# Fitting a helical minibinder to ribosomal silencing factor RsfS

This site on RsfS, a ribosomal silencing factor from Gammaproteobacteria, posed a mixed chemical problem. Aromatic and aliphatic side chains lay alongside acidic residues and exposed backbone, so a binder had to cover greasy surface without leaving polar groups stranded.

The target sequence was: MNTLNFIIEKLDDLKAMDILHLDVRGKSPITDDMVICTGTSNRHVSSMAQKLIDECKKSGIETFGEEGKATADWVVVDFGQVIVHLMQQDSREMYQLEKLWA

The starting 75-residue minibinder was: NEKLLEIAKKYIKKMEEAYLGGSEEKVIKAAEEYVEEAAKELPPDEREELRFAKFLARVVAPILIRRIERRRARQ

Nothing was measured at the bench, and all structures and outcomes here are computed predictions. Each mutant was built on the best design so far, called the working design, and compared with it.

## 1. Position 67

The first substitution was arginine 67 to aspartate, in binder helix 3. The arginine had formed a salt bridge with target Asp78 and hydrogen bonds to the target backbone at Ile30 and Gly80. Computed binding went down sharply, and the starting design stayed. The mutant could not be placed reliably, probably because a short acid could not replace those bonds and would repel Asp78.

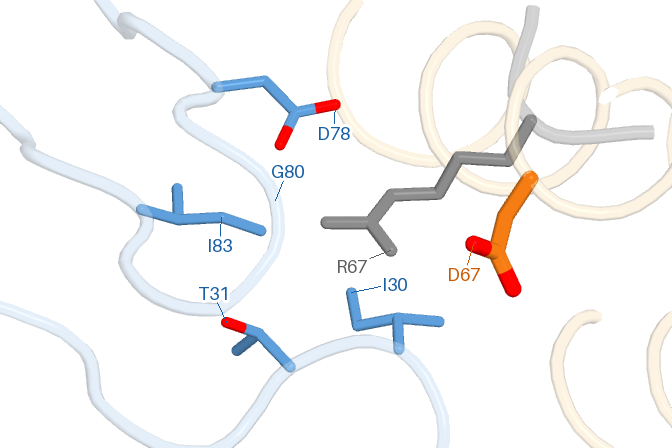
Binder arginine 67 (gray) to aspartate (orange) is shown with target residues in blue, including Ile30, Asp78 and Gly80. The close-ups each come from a single predicted structure, whose polar contacts are dashed; the text goes by what most predictions agree on, which may be fewer bonds.

## 2. Positions 55 and 59

Phenylalanine 55 to histidine came with valine 59 to alanine, both in helix 3. The phenylalanine had touched target Gly68 and Trp74, and the valine target Glu67 and Val76. The pair was predicted to strengthen binding and became the working design. His55 hydrogen-bonded to the Trp74 backbone, Ala59 stayed against Val76, and binder Ile63 reached target Asp78. A ring able to both pack and hydrogen-bond may have helped, though neither substitution was tested alone.

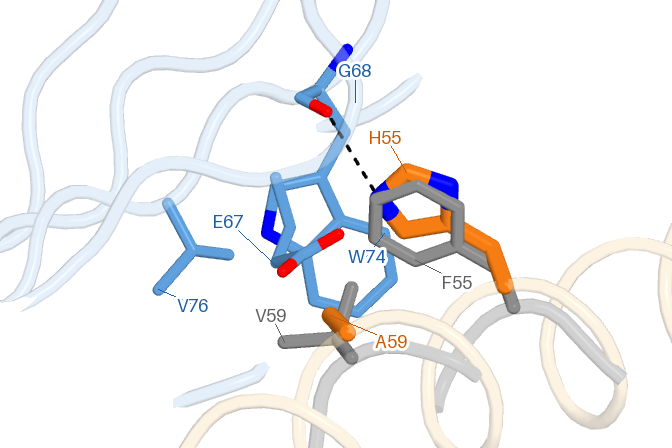
Binder phenylalanine 55 to histidine and valine 59 to alanine appear beside target Trp74 and Val76.

## 3. Position 19

Tyrosine 19 to histidine changed a helix 1 residue that only grazed target Pro29 and Ile30. It was predicted to be tolerated, without benefit, and was not kept. His19 rested on Pro29, suggesting that either ring could serve there.

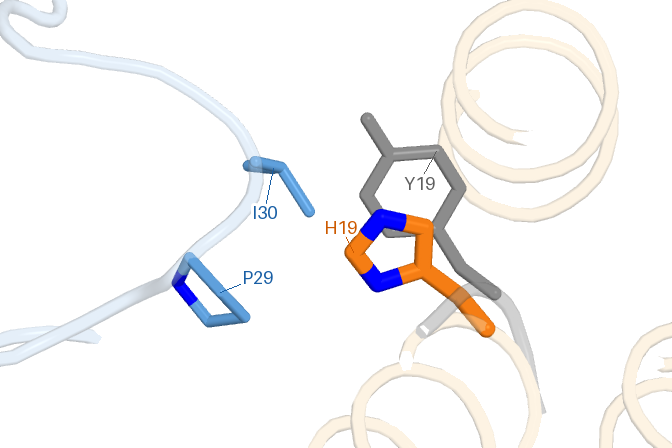
Binder tyrosine 19 to histidine appears beside target Pro29 and Ile30.

## 4. Position 34

In helix 2, tyrosine 34 to tryptophan replaced a residue with no lasting target contact. Computed binding went up, and the substitution was carried forward. Trp34 also stayed off the interface, so any effect was presumably indirect. Elsewhere, binder Leu56 traded target Leu100 for Leu97, and binder Arg66 gained a salt bridge with target Asp78.

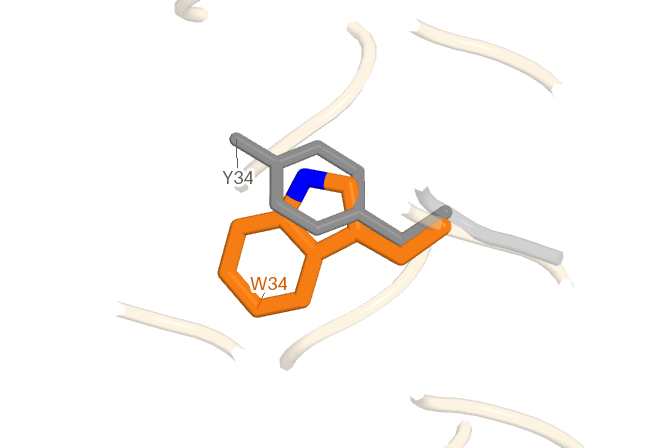
Binder tyrosine 34 to tryptophan has no target residue near enough to draw.

## 5. Position 66

Arginine 66 to histidine altered a helix 3 residue that paired with target Glu67 and Asp78 and bonded to the target backbone at Phe64. The result was a predicted loss, so the arginine stayed. His66 merely brushed Phe64 and Glu67, probably being too short and too weakly charged to bridge the acids.

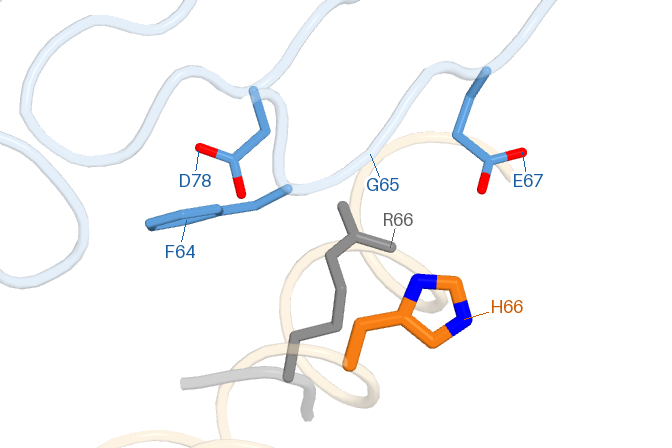
Binder arginine 66 to histidine appears with target Phe64, Glu67 and Asp78.

## 6. Positions 5 and 67

This mutant combined leucine 5 to phenylalanine with arginine 67 to leucine. Leu5, in helix 1, had lain against target Lys99 and Leu100, while Arg67 held target Asp78 and the nearby backbone. The combination was predicted to be very damaging and was dropped. Phe5 kept the same neighbours, but Leu67 only touched target Ile30, making the lost polar bonds the likelier cause.

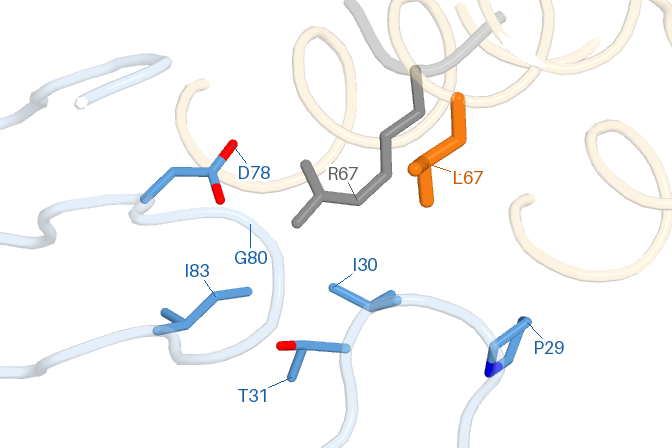
Binder arginine 67 to leucine appears with target Ile30, Asp78 and Gly80.

## 7. Positions 52 and 67

Phenylalanine 52 to leucine was paired with arginine 67 to tyrosine. Phe52, in helix 3, had sat against target Trp74, Tyr95 and Leu97, and Arg67 had engaged target Ile30, Asp78 and Gly80. A large predicted loss ruled the pair out. No dependable binding arrangement emerged. Losing the arginine could have sufficed, so this said little about Leu52.

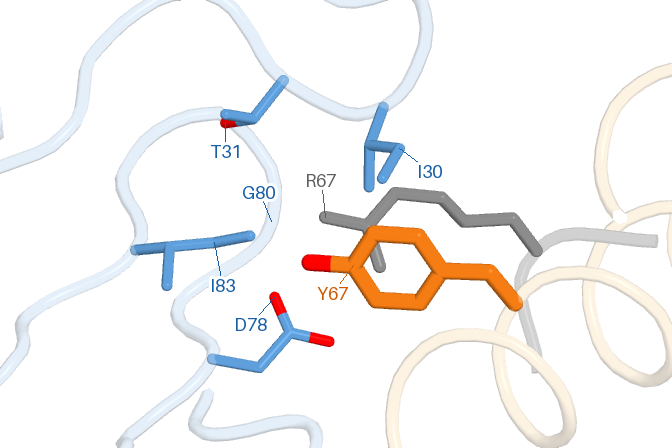
Binder arginine 67 to tyrosine is drawn with target Ile30, Asp78 and Gly80.

## 8. Positions 8 and 55

Alanine 8 to isoleucine, in helix 1, accompanied histidine 55 to methionine. Ala8 had scarcely reached target Leu100, while His55 bonded to the backbone of target Trp74. Computed binding fell steeply, and neither was kept. Ile8 contacted Leu100, but binder Ile12 lost it, and Met55 met Trp74 without the hydrogen bond. Crowding in helix 1 or the missing bond could have been responsible.

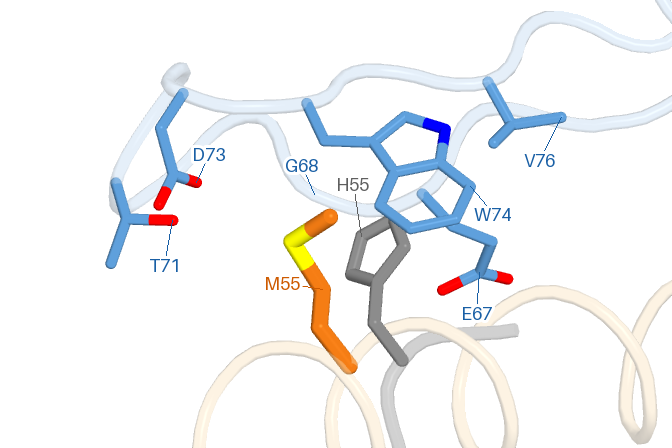
Binder histidine 55 to methionine appears with target Glu67, Gly68 and Trp74.

## 9. Positions 59 and 66

Next came alanine 59 to proline and arginine 66 to glycine. Ala59 had touched target Glu67 and Val76, and Arg66 target Phe64, Glu67 and Asp78. The mutant was predicted to weaken binding greatly and was discarded. The binder shifted, with Pro59 against target Trp74 and Val76 and Gly66 holding nothing. Both residues tend to destabilize helices, which probably compounded the lost salt bridges.

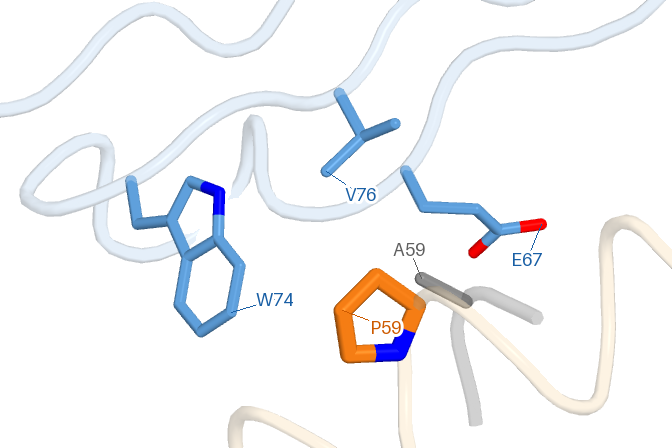
Binder alanine 59 to proline appears with target Glu67, Trp74 and Val76.

## 10. Positions 56, 62 and 63

Helix 3 received leucine 56 to isoleucine, proline 62 to leucine and isoleucine 63 to valine. On the target, Leu56 had touched Trp74 and Leu97, Pro62 had skimmed Glu67, and Ile63 had met Asp78 and Ile83. Computed binding went down, leaving the working design unchanged. Leu62 leaned on Glu67 and Val63 kept its partners, but Ile56 lost Leu97, perhaps because of its different branching.

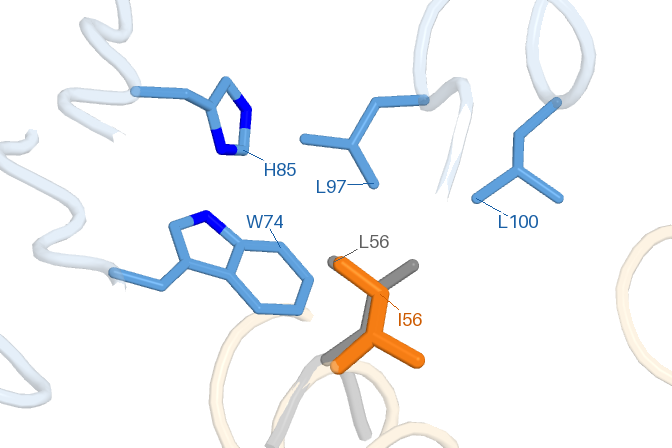
Binder leucine 56 to isoleucine appears with target Trp74, Leu97 and Leu100.

## 11. Position 56

Leucine 56 to isoleucine was then made alone, again replacing the side chain against target Trp74 and Leu97. The predicted loss was large, and leucine stayed. Ile56 touched both and target Tyr95, but the binder moved, and helix 1 lost contacts with target Ser28, Pro29 and Trp101. Branching next to the backbone apparently fitted poorly, a cost the previous mutant's other substitutions may have softened.

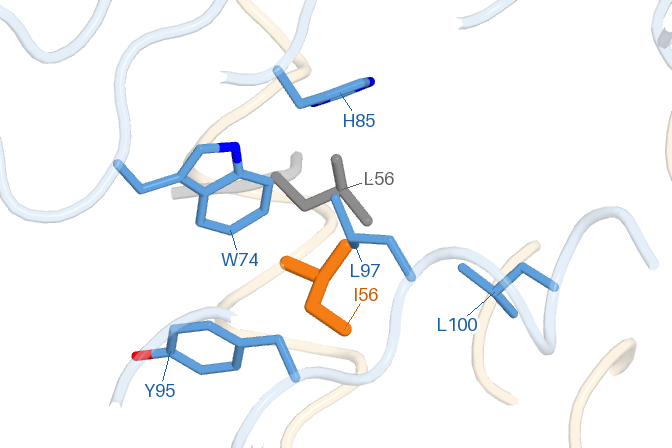
Binder leucine 56 to isoleucine is drawn with target Trp74, Tyr95 and Leu97.

## 12. Positions 5 and 66

Leucine 5 to tryptophan came with arginine 66 to leucine. The old residues had contacted target Lys99 and Leu100, and target Phe64, Glu67 and Asp78, respectively. Predicted to be severely damaging, the pair was dropped. The complex could not be modelled with confidence. Removing the charge beside two acids was a plausible cause, though the bulky tryptophan may have contributed.

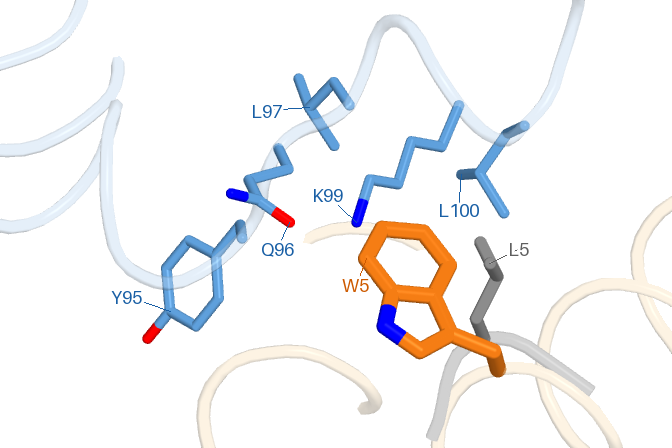
Binder leucine 5 to tryptophan appears with target Lys99 and Leu100.

## 13. Positions 16 and 62

Glutamate 16 to leucine, in helix 1, was combined with proline 62 to leucine. Glu16 had hydrogen-bonded to target Ser28 and lain along Pro29 and Ile30 in the same loop, while Pro62 grazed target Glu67. This was predicted to weaken binding and was not kept. Leu62 contacted Glu67, while Leu16 retained only Pro29, suggesting that the loop favored a polar partner.

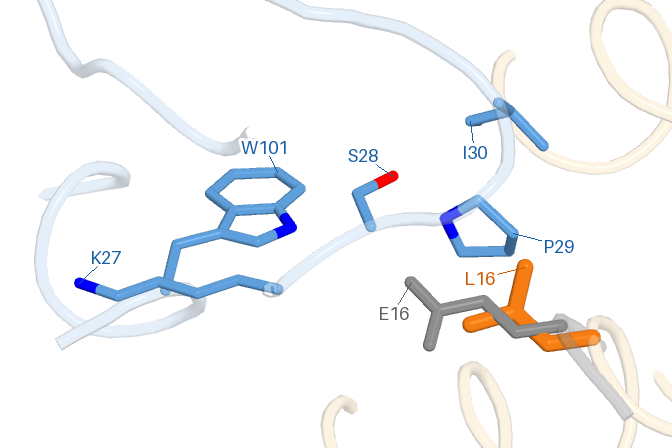
Binder glutamate 16 to leucine appears with target Ser28, Pro29 and Ile30.

## 14. Positions 20 and 67

Leucine 20 to phenylalanine joined arginine 67 to histidine. Leu20, in helix 1, had covered target Pro29, and Arg67 had linked target Ile30, Asp78 and Gly80. Computed binding dropped heavily, so both were rejected. Phe20 still covered Pro29. His67 kept the Ile30 backbone bond but missed Gly80 and Asp78, probably lacking arginine's reach and charge.

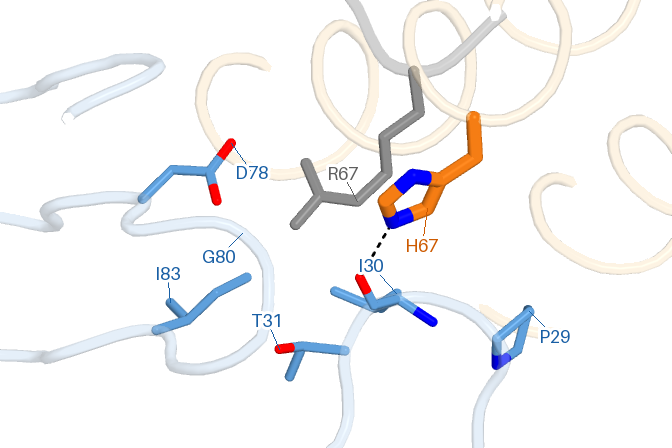
Binder arginine 67 to histidine appears with target Ile30, Asp78 and Gly80.

## 15. Positions 45 and 52

Aspartate 45 to serine was tried with phenylalanine 52 to leucine. Asp45, in a binder loop, had no persistent target contact, whereas Phe52 touched target Trp74, Tyr95 and Leu97. A predicted gain made this the working design. Leu52 settled among target Trp74, Ser91, Met94 and Tyr95, while Ser45 remained off the interface. The smaller leucine may have seated better against the target helix, although a contribution from the serine could not be excluded.

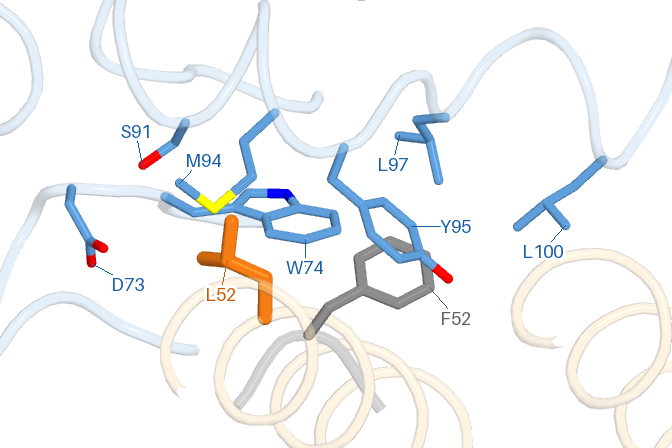
Binder phenylalanine 52 to leucine appears with target Trp74, Ser91, Met94 and Tyr95.

## 16. Position 56

Leucine 56 to valine shortened the side chain facing target Trp74, Tyr95 and Leu97. It was predicted to weaken binding markedly and was discarded. Val56 no longer reached Leu97, and binder Ala59 and Ile63 lost target Val76 and Ile83, respectively. As with isoleucine, branching near the backbone seemed a poor fit.

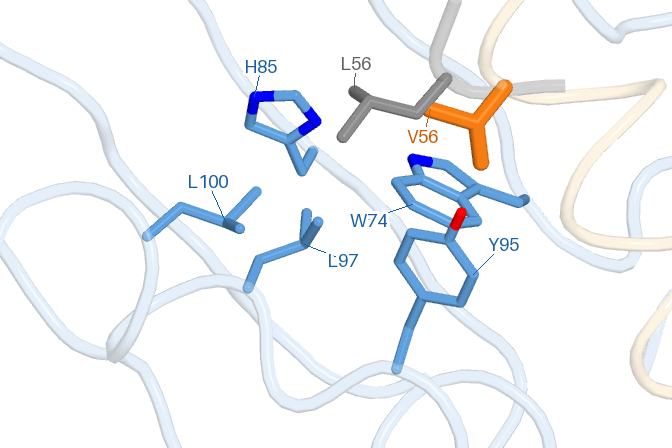
Binder leucine 56 to valine appears with target Trp74, Tyr95 and Leu97.

## 17. Positions 9, 56 and 62

This mutant carried lysine 9 to arginine, leucine 56 to phenylalanine and proline 62 to glutamate. Lys9, in helix 1, had touched target Leu100; Leu56, target Trp74, Tyr95 and Leu97; and Pro62, target Glu67. Together they were predicted to be advantageous, and all were kept. Arg9 bonded to the backbone of target Lys99, and Phe56 added Leu100 to its position's contacts. Glu62 sat near the like-charged Glu67. Fuller packing, the new bond or removal of a helical proline may have outweighed that repulsion.

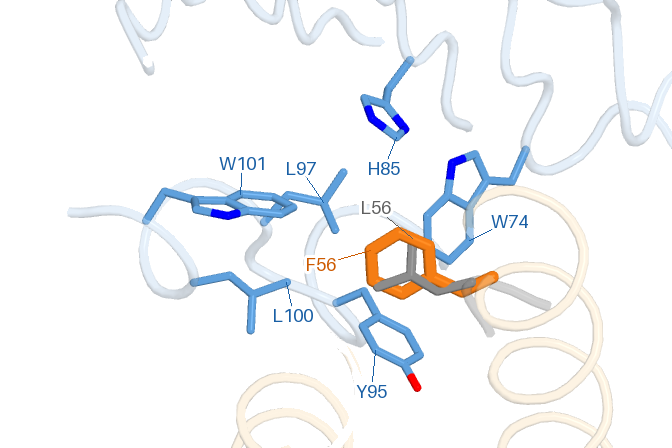
Binder leucine 56 to phenylalanine appears with target Trp74, Tyr95, Leu97 and Leu100.

## 18. Positions 5, 56 and 64

Leucine 5 to phenylalanine, phenylalanine 56 to leucine and leucine 64 to alanine came together. On the target, Leu5 had touched Tyr95, Gln96, Lys99 and Leu100, Phe56 had spanned the patch between Trp74 and Leu100, and Leu64 had met Ile30. Computed binding was essentially unchanged, and the working design stood. Phe5 lost Lys99, Leu56 lost Leu100 and Ala64 lost Ile30. Binder Arg9 and Ile12 picked up Leu100 and binder Tyr19 picked up Ile30, which may have compensated.

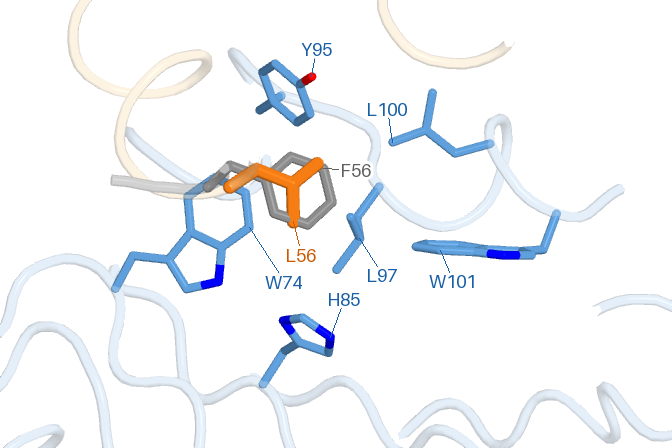
Binder phenylalanine 56 to leucine appears with target Trp74, Leu97 and Leu100.

## 19. Positions 8, 60 and 67

Alanine 8 to valine and valine 60 to methionine accompanied arginine 67 to glutamate. Ala8 had lightly touched target Tyr95 and Leu100, Val60 had grazed target Ile30, and Arg67 had held target Ile30, Asp78 and Gly80. The predicted loss was severe, and none was kept. Val8 pressed more closely on its neighbours and Met60 added little, while Glu67 in the binder found no stable partner. Charge reversal beside Asp78 was the likeliest cause, though binder Leu5 also lost contacts.

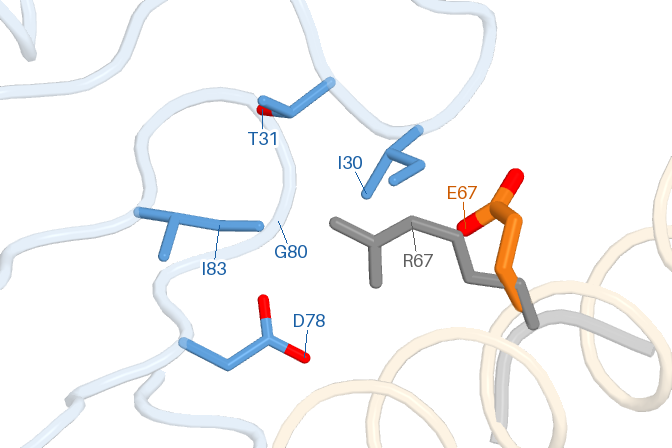
Binder arginine 67 to glutamate appears with target Ile30, Asp78 and Gly80.

## What the predictions favored

The best design was mutant 17, with predicted binding far stronger than at the start: NEKLLEIARKYIKKMEEAYLGGSEEKVIKAAEEWVEEAAKELPPSEREELRLAKHFARAVAEILIRRIERRRARQ

Its new residues were Arg9, Trp34, Ser45, Leu52, His55, Phe56, Ala59 and Glu62, and its interface was modelled with confidence.

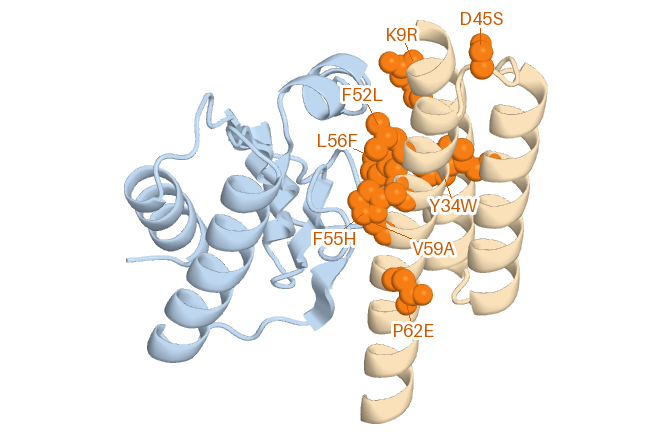
The final complex shows the target in pale blue, the binder in pale orange and the changed side chains as orange spheres.

Above all, the predictions favored arginines at binder positions 66 and 67, where long, positive side chains could pair with target Asp78 and bond to exposed backbone. Every mutant lacking either lost computed binding.

On the hydrophobic patch around target Trp74, Tyr95 and Leu97, they favored leucine or phenylalanine at binder position 56, with Leu52 alongside. Hydrogen-bonding residues seemed to suit the borders, with binder His55 at the target Trp74 backbone and binder Glu16 at target Ser28. The evidence for positions 16, 52 and 55 came only from combined substitutions. Binder Trp34 brought a predicted gain from outside the interface.

The choices to avoid, by these predictions, were acidic or neutral replacements for Arg67, neutral ones for Arg66, isoleucine or valine at position 56, and probably new prolines or glycines within helix 3.